The target was a tetratricopeptide repeat family protein from Bacillaceae.

Target sequence: MEKLDEPDVHFMLGMSYYQLGSLPHALSSLKRAVELNGDDVDARFQYGLCLAQLEQVDEALNEFRQVVEKDKNHADAFFNLGVAYAYKDQVQLALDSFNQALDIQPGHMLAANGKKTIENALK

Starting nanobody, numbered sequentially along the chain: QVQLQESGGGLVQAGGSLRLSCAASGTTLLILSMGWYRQAPGKEREFVATIANDGSTKYADSVKGRFTISRDNAKNTVYLQMNSLKPEDTAVYYCAVDRLGFIPRTYWGQGTQVTVSS

Computed backbone of the complex, before any changes:
């Protein structure tokens, strides 16, 4: 029997809102999921993505840091850290993050694109 | 957010030339491609030219050989050199920038009018 406050219910609801583009509702649901289970890396990552799409860059960066602290092989989180650092004009931190994503997953196309884009901008 | 400032439009005689410029500012580190679209009165917006950050280019068939796109990555600026202009090139020209971000996003300029008199 599932309870209304169970973290998995809030996570699934948040993912549904996210896929529908209802970002404020997605944010509220995903925040609740993370509050109820702070060790759920998947929920924390999705919460970070929702913050990022709402342009809450500092908050998103904080969540992605926590994701990679708990899962050192989370290539997508390292990619999103790199994007967050690029938004903040922190060039070396962005490059370091994209490189870490590529070290984990050499075929990570978005991280490769991000790295190449910054390198081309720097000439 | 990326902000775009276009310049270089105006009135020109057929056979003449214009050079459009578009400077991007704001969060520009992750700009993938820059380009130009145009919209003539009563028509849909149409692709003109694009240039990726590696220098590769694409052109609409209607402008090949007459228009040249280029970019200055250090200035985050794209240029459109328009030669041998025809009255059918008359349109509002829009700068467009694709940026890699948390989600893919295209940013649009306000547009600059190009009018080619016969």
């Amino acid at each position: 029997m599932e309870k209304l406050d169970e973290p998995d219910v809030h996570f699934m609801l948040g993912m549904s809102y996210y896929q529908l583009g209802s970002l404020p509702h997605a944010l509220s649901s995903l925040k609740r999921a993370v509050e109820l289970n702070g060790d759920d890396v998947d929920a924390r990552f999705q919460y970070g993505l929702c913050l990022a799409q709402l342009e809450q860059v500092d908050e998103a960066l904080n969540e992605f840091r926590q994701v990679v602290e708990k899962d050192k092989n989370h290539a997508d989180a390292f990619f999103n850290l790199g994007v967050a650092y690029a938004y903040k004009d922190q060039v070396q931190l962005a490059l370091d993050s994209f490189n870490q994503a590529l070290d984990i997953q050499p075929g990570h196309m978005l991280a490769a694109n991000g790295k190449k884009t910054i390198e081309n901008a720097l000439k | 957010q990326v902000q775009l400032q276009e310049s270089g439009g105006g009135l020109v005689q057929a056979g003449g030339s214009l050079r459009l410029s578009c400077a991007a500012s704001g969060t520009t580190l992750l700009i993938l491609s820059m380009g130009w679209y145009r919209q003539a009165p009563g028509k849909e917006r149409e692709f003109v030219a694009t240039i990726a950050n590696d220098g590769s280019t694409k052109y609409a068939d209607s402008v090949k050989g007459r228009f040249t796109i280029s970019r200055d990555n250090a200035k985050n600026t794209v240029y459109l050199q328009m030669n041998s202009l025809k009255p059918e090139d008359t349109a509002v020209y829009y700068c467009a920038v694709d940026r890699l971000g948390f989600i893919p996003r295209t940013y649009w300029g306000q547009g600059t009018q190009v009018t080619v008199s016969s």

Every structure and every shift in binding described here came from computation, and none was measured.

## Mutant 1: L29→N

We began in the binder's CDR1, where L29 rested against the target's A86 and V91. With L29→N, the binder likely ranked below the starting design, which remained the current lead. No reliable binding pose emerged. A polar amide was probably a poor match for those nonpolar neighbours.

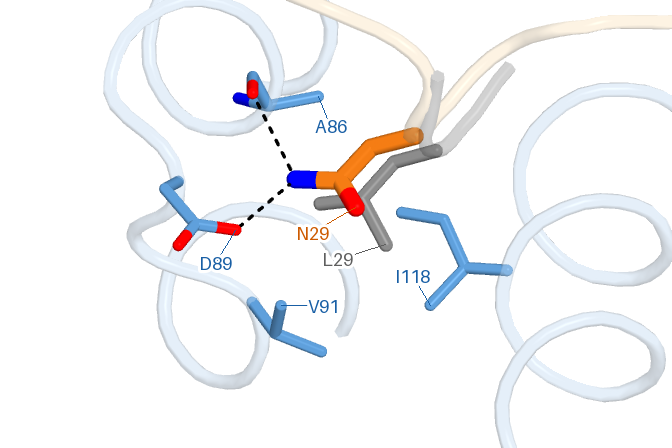
L29→N near target A86, D89, V91 and I118, with the old side chain gray, the new one orange and target residues blue. Here and below, any dashes link polar atoms that lie close in one sampled model; the text goes by what most predictions agree on, which may be fewer bonds.

## Mutant 2: L100→S/G101→P

In CDR3, L100 lay against target F79 and N113, while G101 grazed F79, V83 and Y87. Predicted affinity after both changes stood below that of the current lead, and the pose was uncertain. Serine gives up hydrophobic surface and proline constrains the backbone, so either could have been responsible.

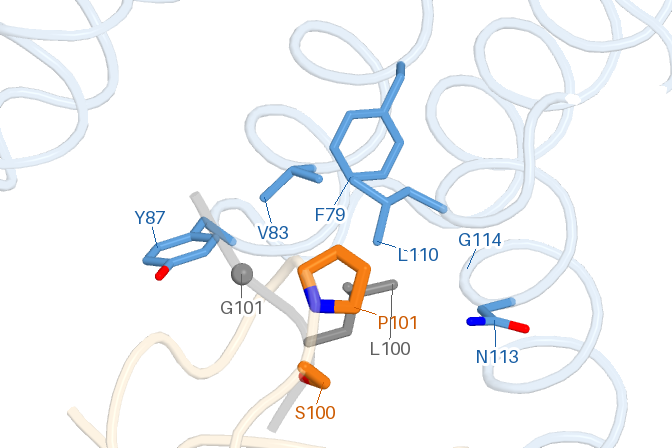
L100→S/G101→P laid onto the earlier pose, near target F79, V83, Y87 and N113.

## Mutant 3: F102→Y

F102, also in CDR3, nestled among the target's A52, N80, V83, A84 and Y87. The binder bearing tyrosine was predicted to stick worse than the current lead. It had no dependable pose; perhaps that largely nonpolar spot could not accommodate an added hydroxyl.

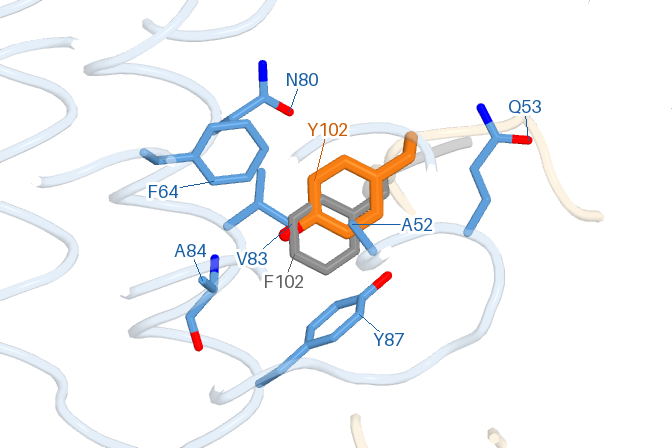
F102→Y among target A52, N80, V83, A84 and Y87.

## Mutant 4: L32→T/F102→N

Here CDR1's L32, which leaned on target T117, changed along with F102, still in its niche around target V83. Edited this way, the binder was expected to bind more strongly, and it became the current lead.

T32 only brushed T117, and N102 lay against target L49 instead of the old niche. The binder's R105 gained a hydrogen bond to the backbone of target Q53, while I103 lost touch with Q53. Smaller side chains may have let the loops settle differently, but neither change could be credited alone.

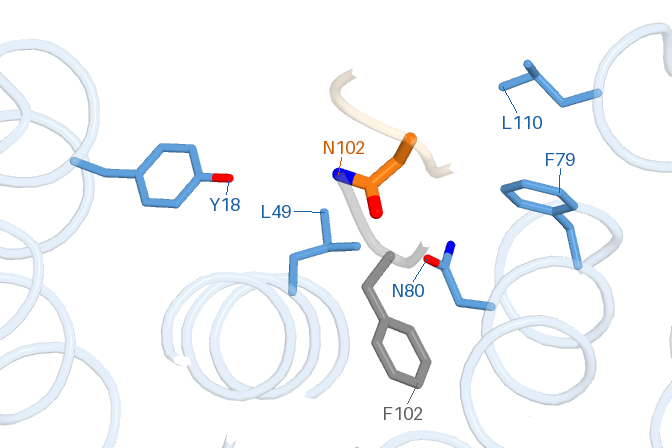
F102→N near target Y18, L49, F79 and N80, with the old binder laid onto the new pose.

## Mutant 5: N53→Q

In CDR2, N53 hydrogen-bonded to target T117. Versus the current lead, N53→Q was predicted to bind about equally well, and it was not kept. Glutamine preserved the bond and also leaned on T117, and the binder's I103 again met target Q53. The longer amide apparently did much the same job.

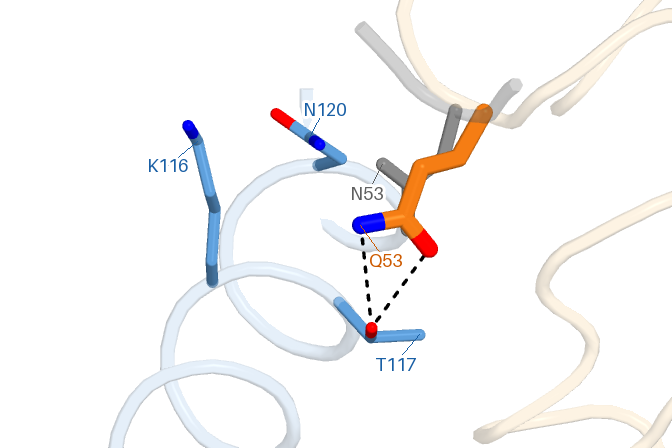
N53→Q beside target K116, T117 and N120.

## Mutant 6: R99→N

CDR3's R99 both lay against target Y87 and hydrogen-bonded to it. With R99→N, the binder likely ranked below the current lead. Asparagine made no lasting contact, presumably for lack of reach. CDR1 shifted too: L29 and L30 picked up target D89 and Y87, respectively, but both lost I118, and L30 lost F98.

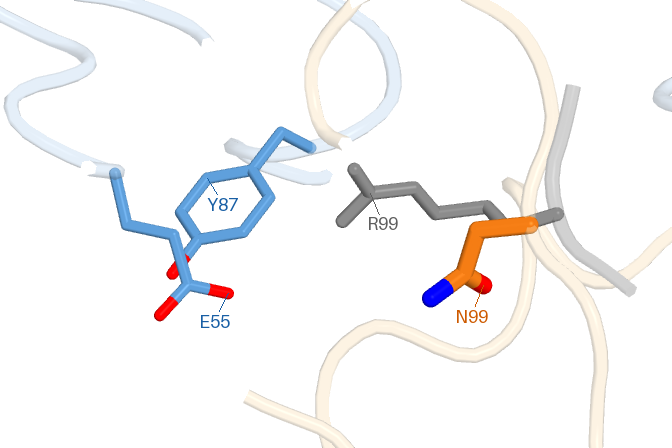
R99→N near target E55 and Y87.

## Mutant 7: Y107→L

Y107, late in CDR3, hydrogen-bonded to E55 in a target loop. Computed affinity after Y107→L stood below that of the current lead, and no trustworthy pose was found. Leucine has neither a hydrogen-bonding group nor a broad, flat ring, and either loss might have mattered.

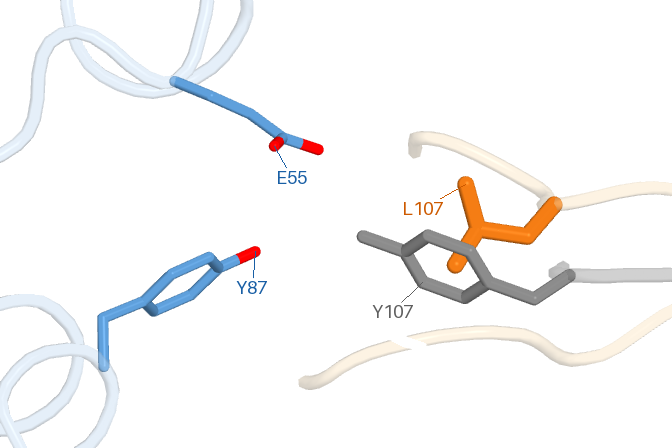
Y107→L near target E55 and Y87.

## Mutant 8: I31→V/Y107→R

CDR1's I31 only skimmed target T117, while Y107 had its bond to target E55. The binder bearing both changes was predicted to stick far worse than the current lead. Its pose was unresolved. Arginine might seem a natural partner for glutamate, but charge did not rescue this pair, and the blame could not be divided.

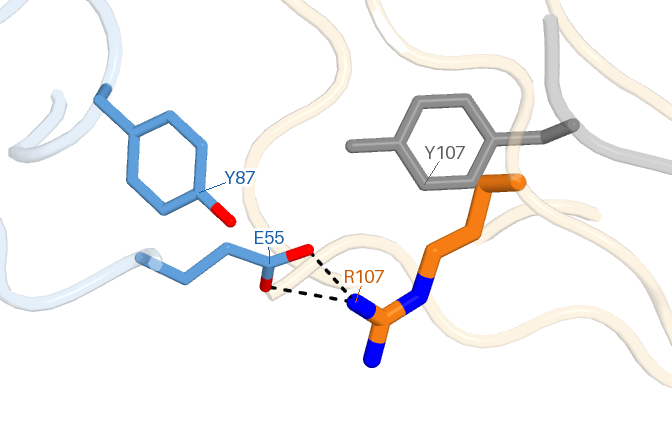
Y107→R near target E55 and Y87.

## Mutant 9: L100→I

This time L100, against target F79 and N113, was exchanged for its isomer. So edited, the binder was expected to bind less strongly than the current lead. Isoleucine kept both partners, and the binder's I103 regained target Q53, so the contacts did not explain the drop. Branching nearer the backbone may have suited the loop less well.

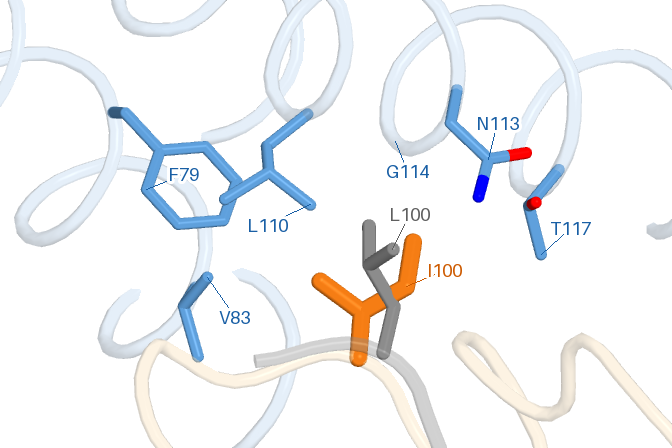
L100→I near target F79, V83, L110 and N113.

## Mutant 10: T27→S

CDR1's T27 rested on target Y87. Versus the current lead, T27→S was predicted to bind better, and it was carried forward. Serine stayed on Y87 and added a hydrogen bond to its backbone. The binder's Q1 also bonded to Y87 through its own backbone, and L29 gained contact with target V91. Shedding a methyl group plausibly allowed a closer approach.

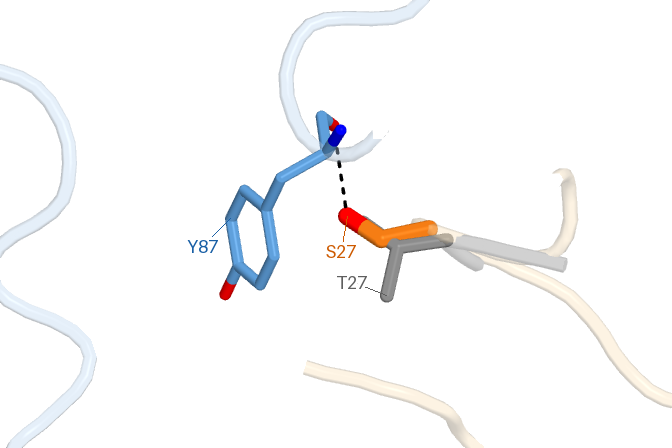
T27→S beside target Y87.

## Mutant 11: L100→I

The isoleucine change returned, now with S27 in place and L100 still touching target F79 and N113. With it, the binder likely ranked below the current lead. Both contacts survived, but the binder's N102 lost target L49. The repeated result suggested that leucine's shape mattered as well as its hydrophobicity.

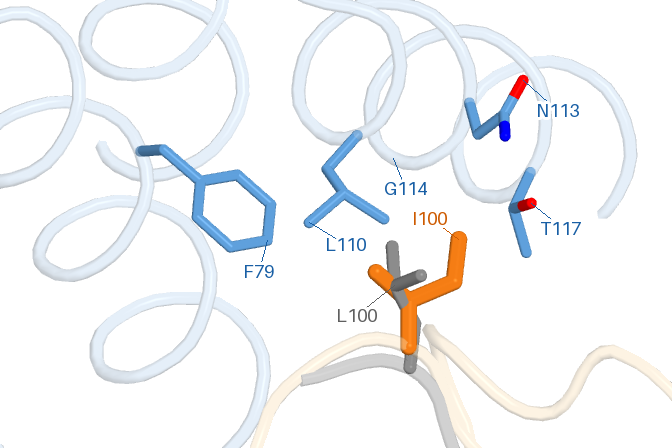
L100→I near target F79, L110, N113 and G114.

## Mutant 12: R105→Q/Y107→H

In CDR3, R105 lay against target E55, formed a salt bridge with it and hydrogen-bonded to the backbone of target Q53. Y107 also bonded to E55. Modelled affinity after the two changes stood far below that of the current lead. Q105 scarcely reached either partner, and H107 only grazed E55. Losing the grip on that glutamate was the likely cause, though each change's share was unknown.

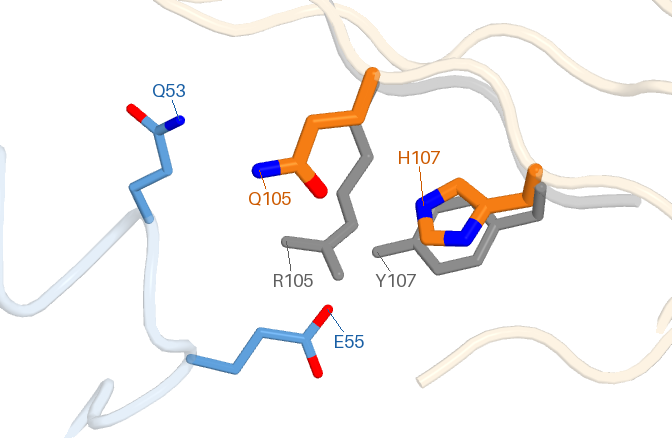
R105→Q/Y107→H near target Q53 and E55.

## Mutant 13: Y107→W

Next, Y107, still hydrogen-bonded to target E55, became tryptophan. This binder was predicted to stick better than the current lead, and replaced it.

W107 lay against E55 without the hydrogen bond, suggesting that a large aromatic surface counted for more than the hydroxyl. Around target Y87, the binder's L30 gained contact and R99 a hydrogen bond, while S27 lost its bond. The binder's Q1 switched its backbone bond from Y87 to E55.

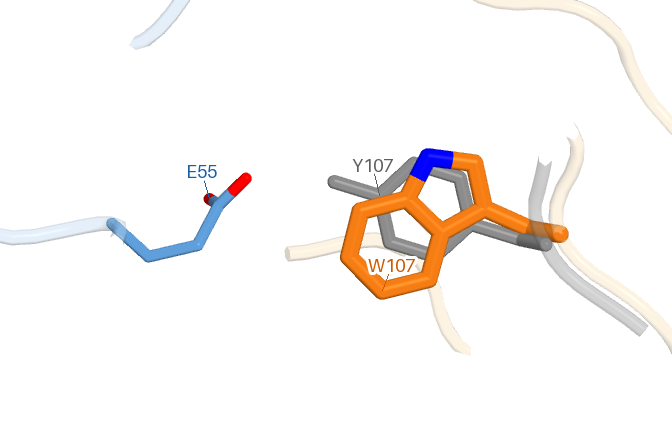
Y107→W beside target E55.

## Mutant 14: N102→Q

The binder's N102 sat against target L49. Lengthened to glutamine, it was expected to give weaker binding than the current lead. Yet Q102 kept L49 and hydrogen-bonded to target N80, S27 recovered its bond to target Y87, and I103 reached target Y18. The binder's L100 did lose target G114, hinting at a displaced loop, but the contacts offered no clear explanation.

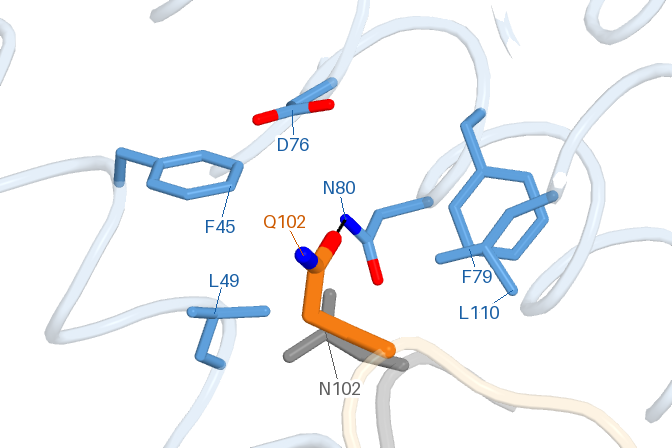
N102→Q near target L49, F79, N80 and L110.

## Mutant 15: T32→L/N102→F

These changes restored the starting residues where T32 touched target T117 and N102 touched target L49. Versus the current lead, the mutant was predicted to bind far worse. No convincing pose remained. The bulkier pair probably did not fit the arrangement the loops had adopted, although the two positions again could not be separated.

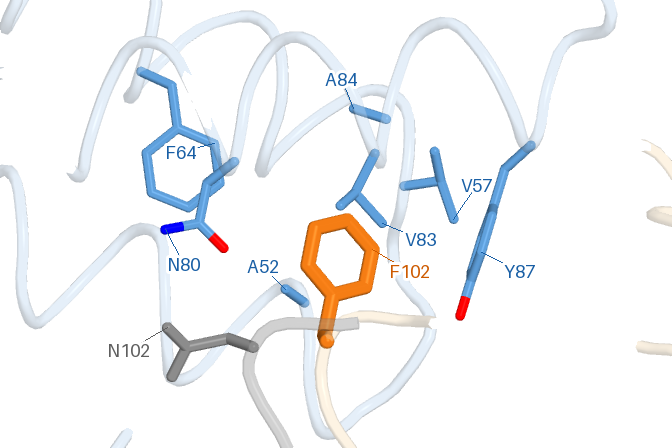
N102→F among target A52, N80, V83, A84 and Y87.

## Mutant 16: N53→S

By now, CDR2's N53 lay against target N120 and hydrogen-bonded to it. With N53→S, the binder likely ranked above the current lead, and the change was kept. Serine preserved both interactions. The binder's framework N73 gained a hydrogen bond to the N120 backbone, and L30 reached target G114. A shorter side chain may have drawn this edge closer.

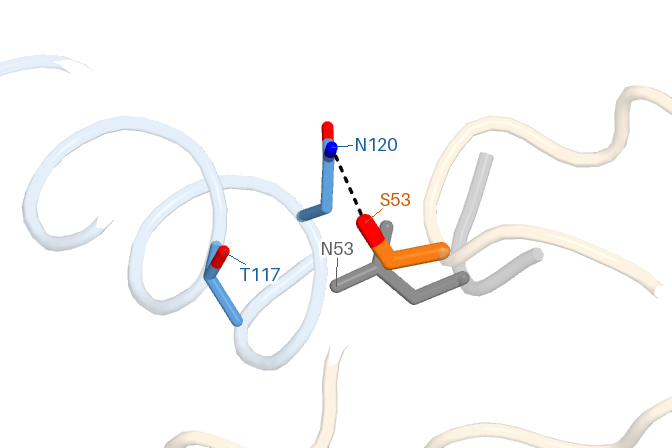
N53→S beside target T117 and N120.

## What the predictions favored

That last mutant was the best overall, carrying T27→S/L32→T/N53→S/F102→N/Y107→W. It had a confidently modelled interface and was predicted to bind far better than the starting design.

Final sequence: QVQLQESGGGLVQAGGSLRLSCAASGSTLLITSMGWYRQAPGKEREFVATIASDGSTKYADSVKGRFTISRDNAKNTVYLQMNSLKPEDTAVYYCAVDRLGNIPRTWWGQGTQVTVSS

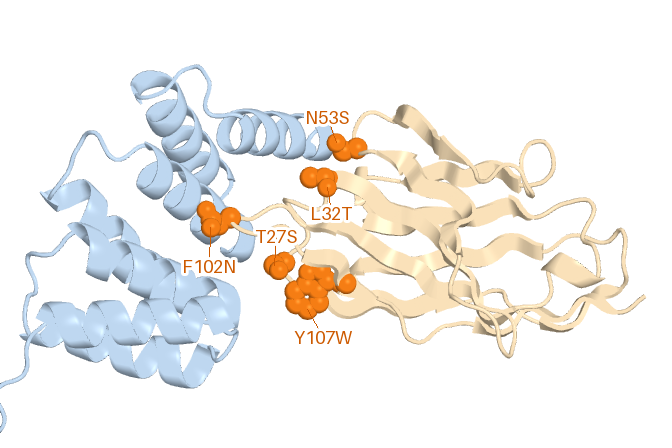
The final complex, with the target pale blue, the binder pale orange and side chains differing from the start as orange spheres.

The predictions favored leucines on the target's helical surface: binder L29 and L30 across the patch including A86, V91, F98 and I118, and L100 against F79, N113 and G114. Around target E55 and Y87, they favored long, positively charged side chains, with R99 and R105 both forming salt bridges to E55, and a large aromatic ring at binder position 107. Small polar residues suited the binder elsewhere: S27 by target Y87, S53 by N120, and the pair T32 and N102 by T117 and L49.

The changes to avoid, by these predictions, were a polar residue at binder position 29, isoleucine at 100, a short side chain at 99, leucine at 107, glutamine at 102, and a return to bulk at 32 and 102 together. Above all, the predictions favored keeping CDR3's hold on target E55.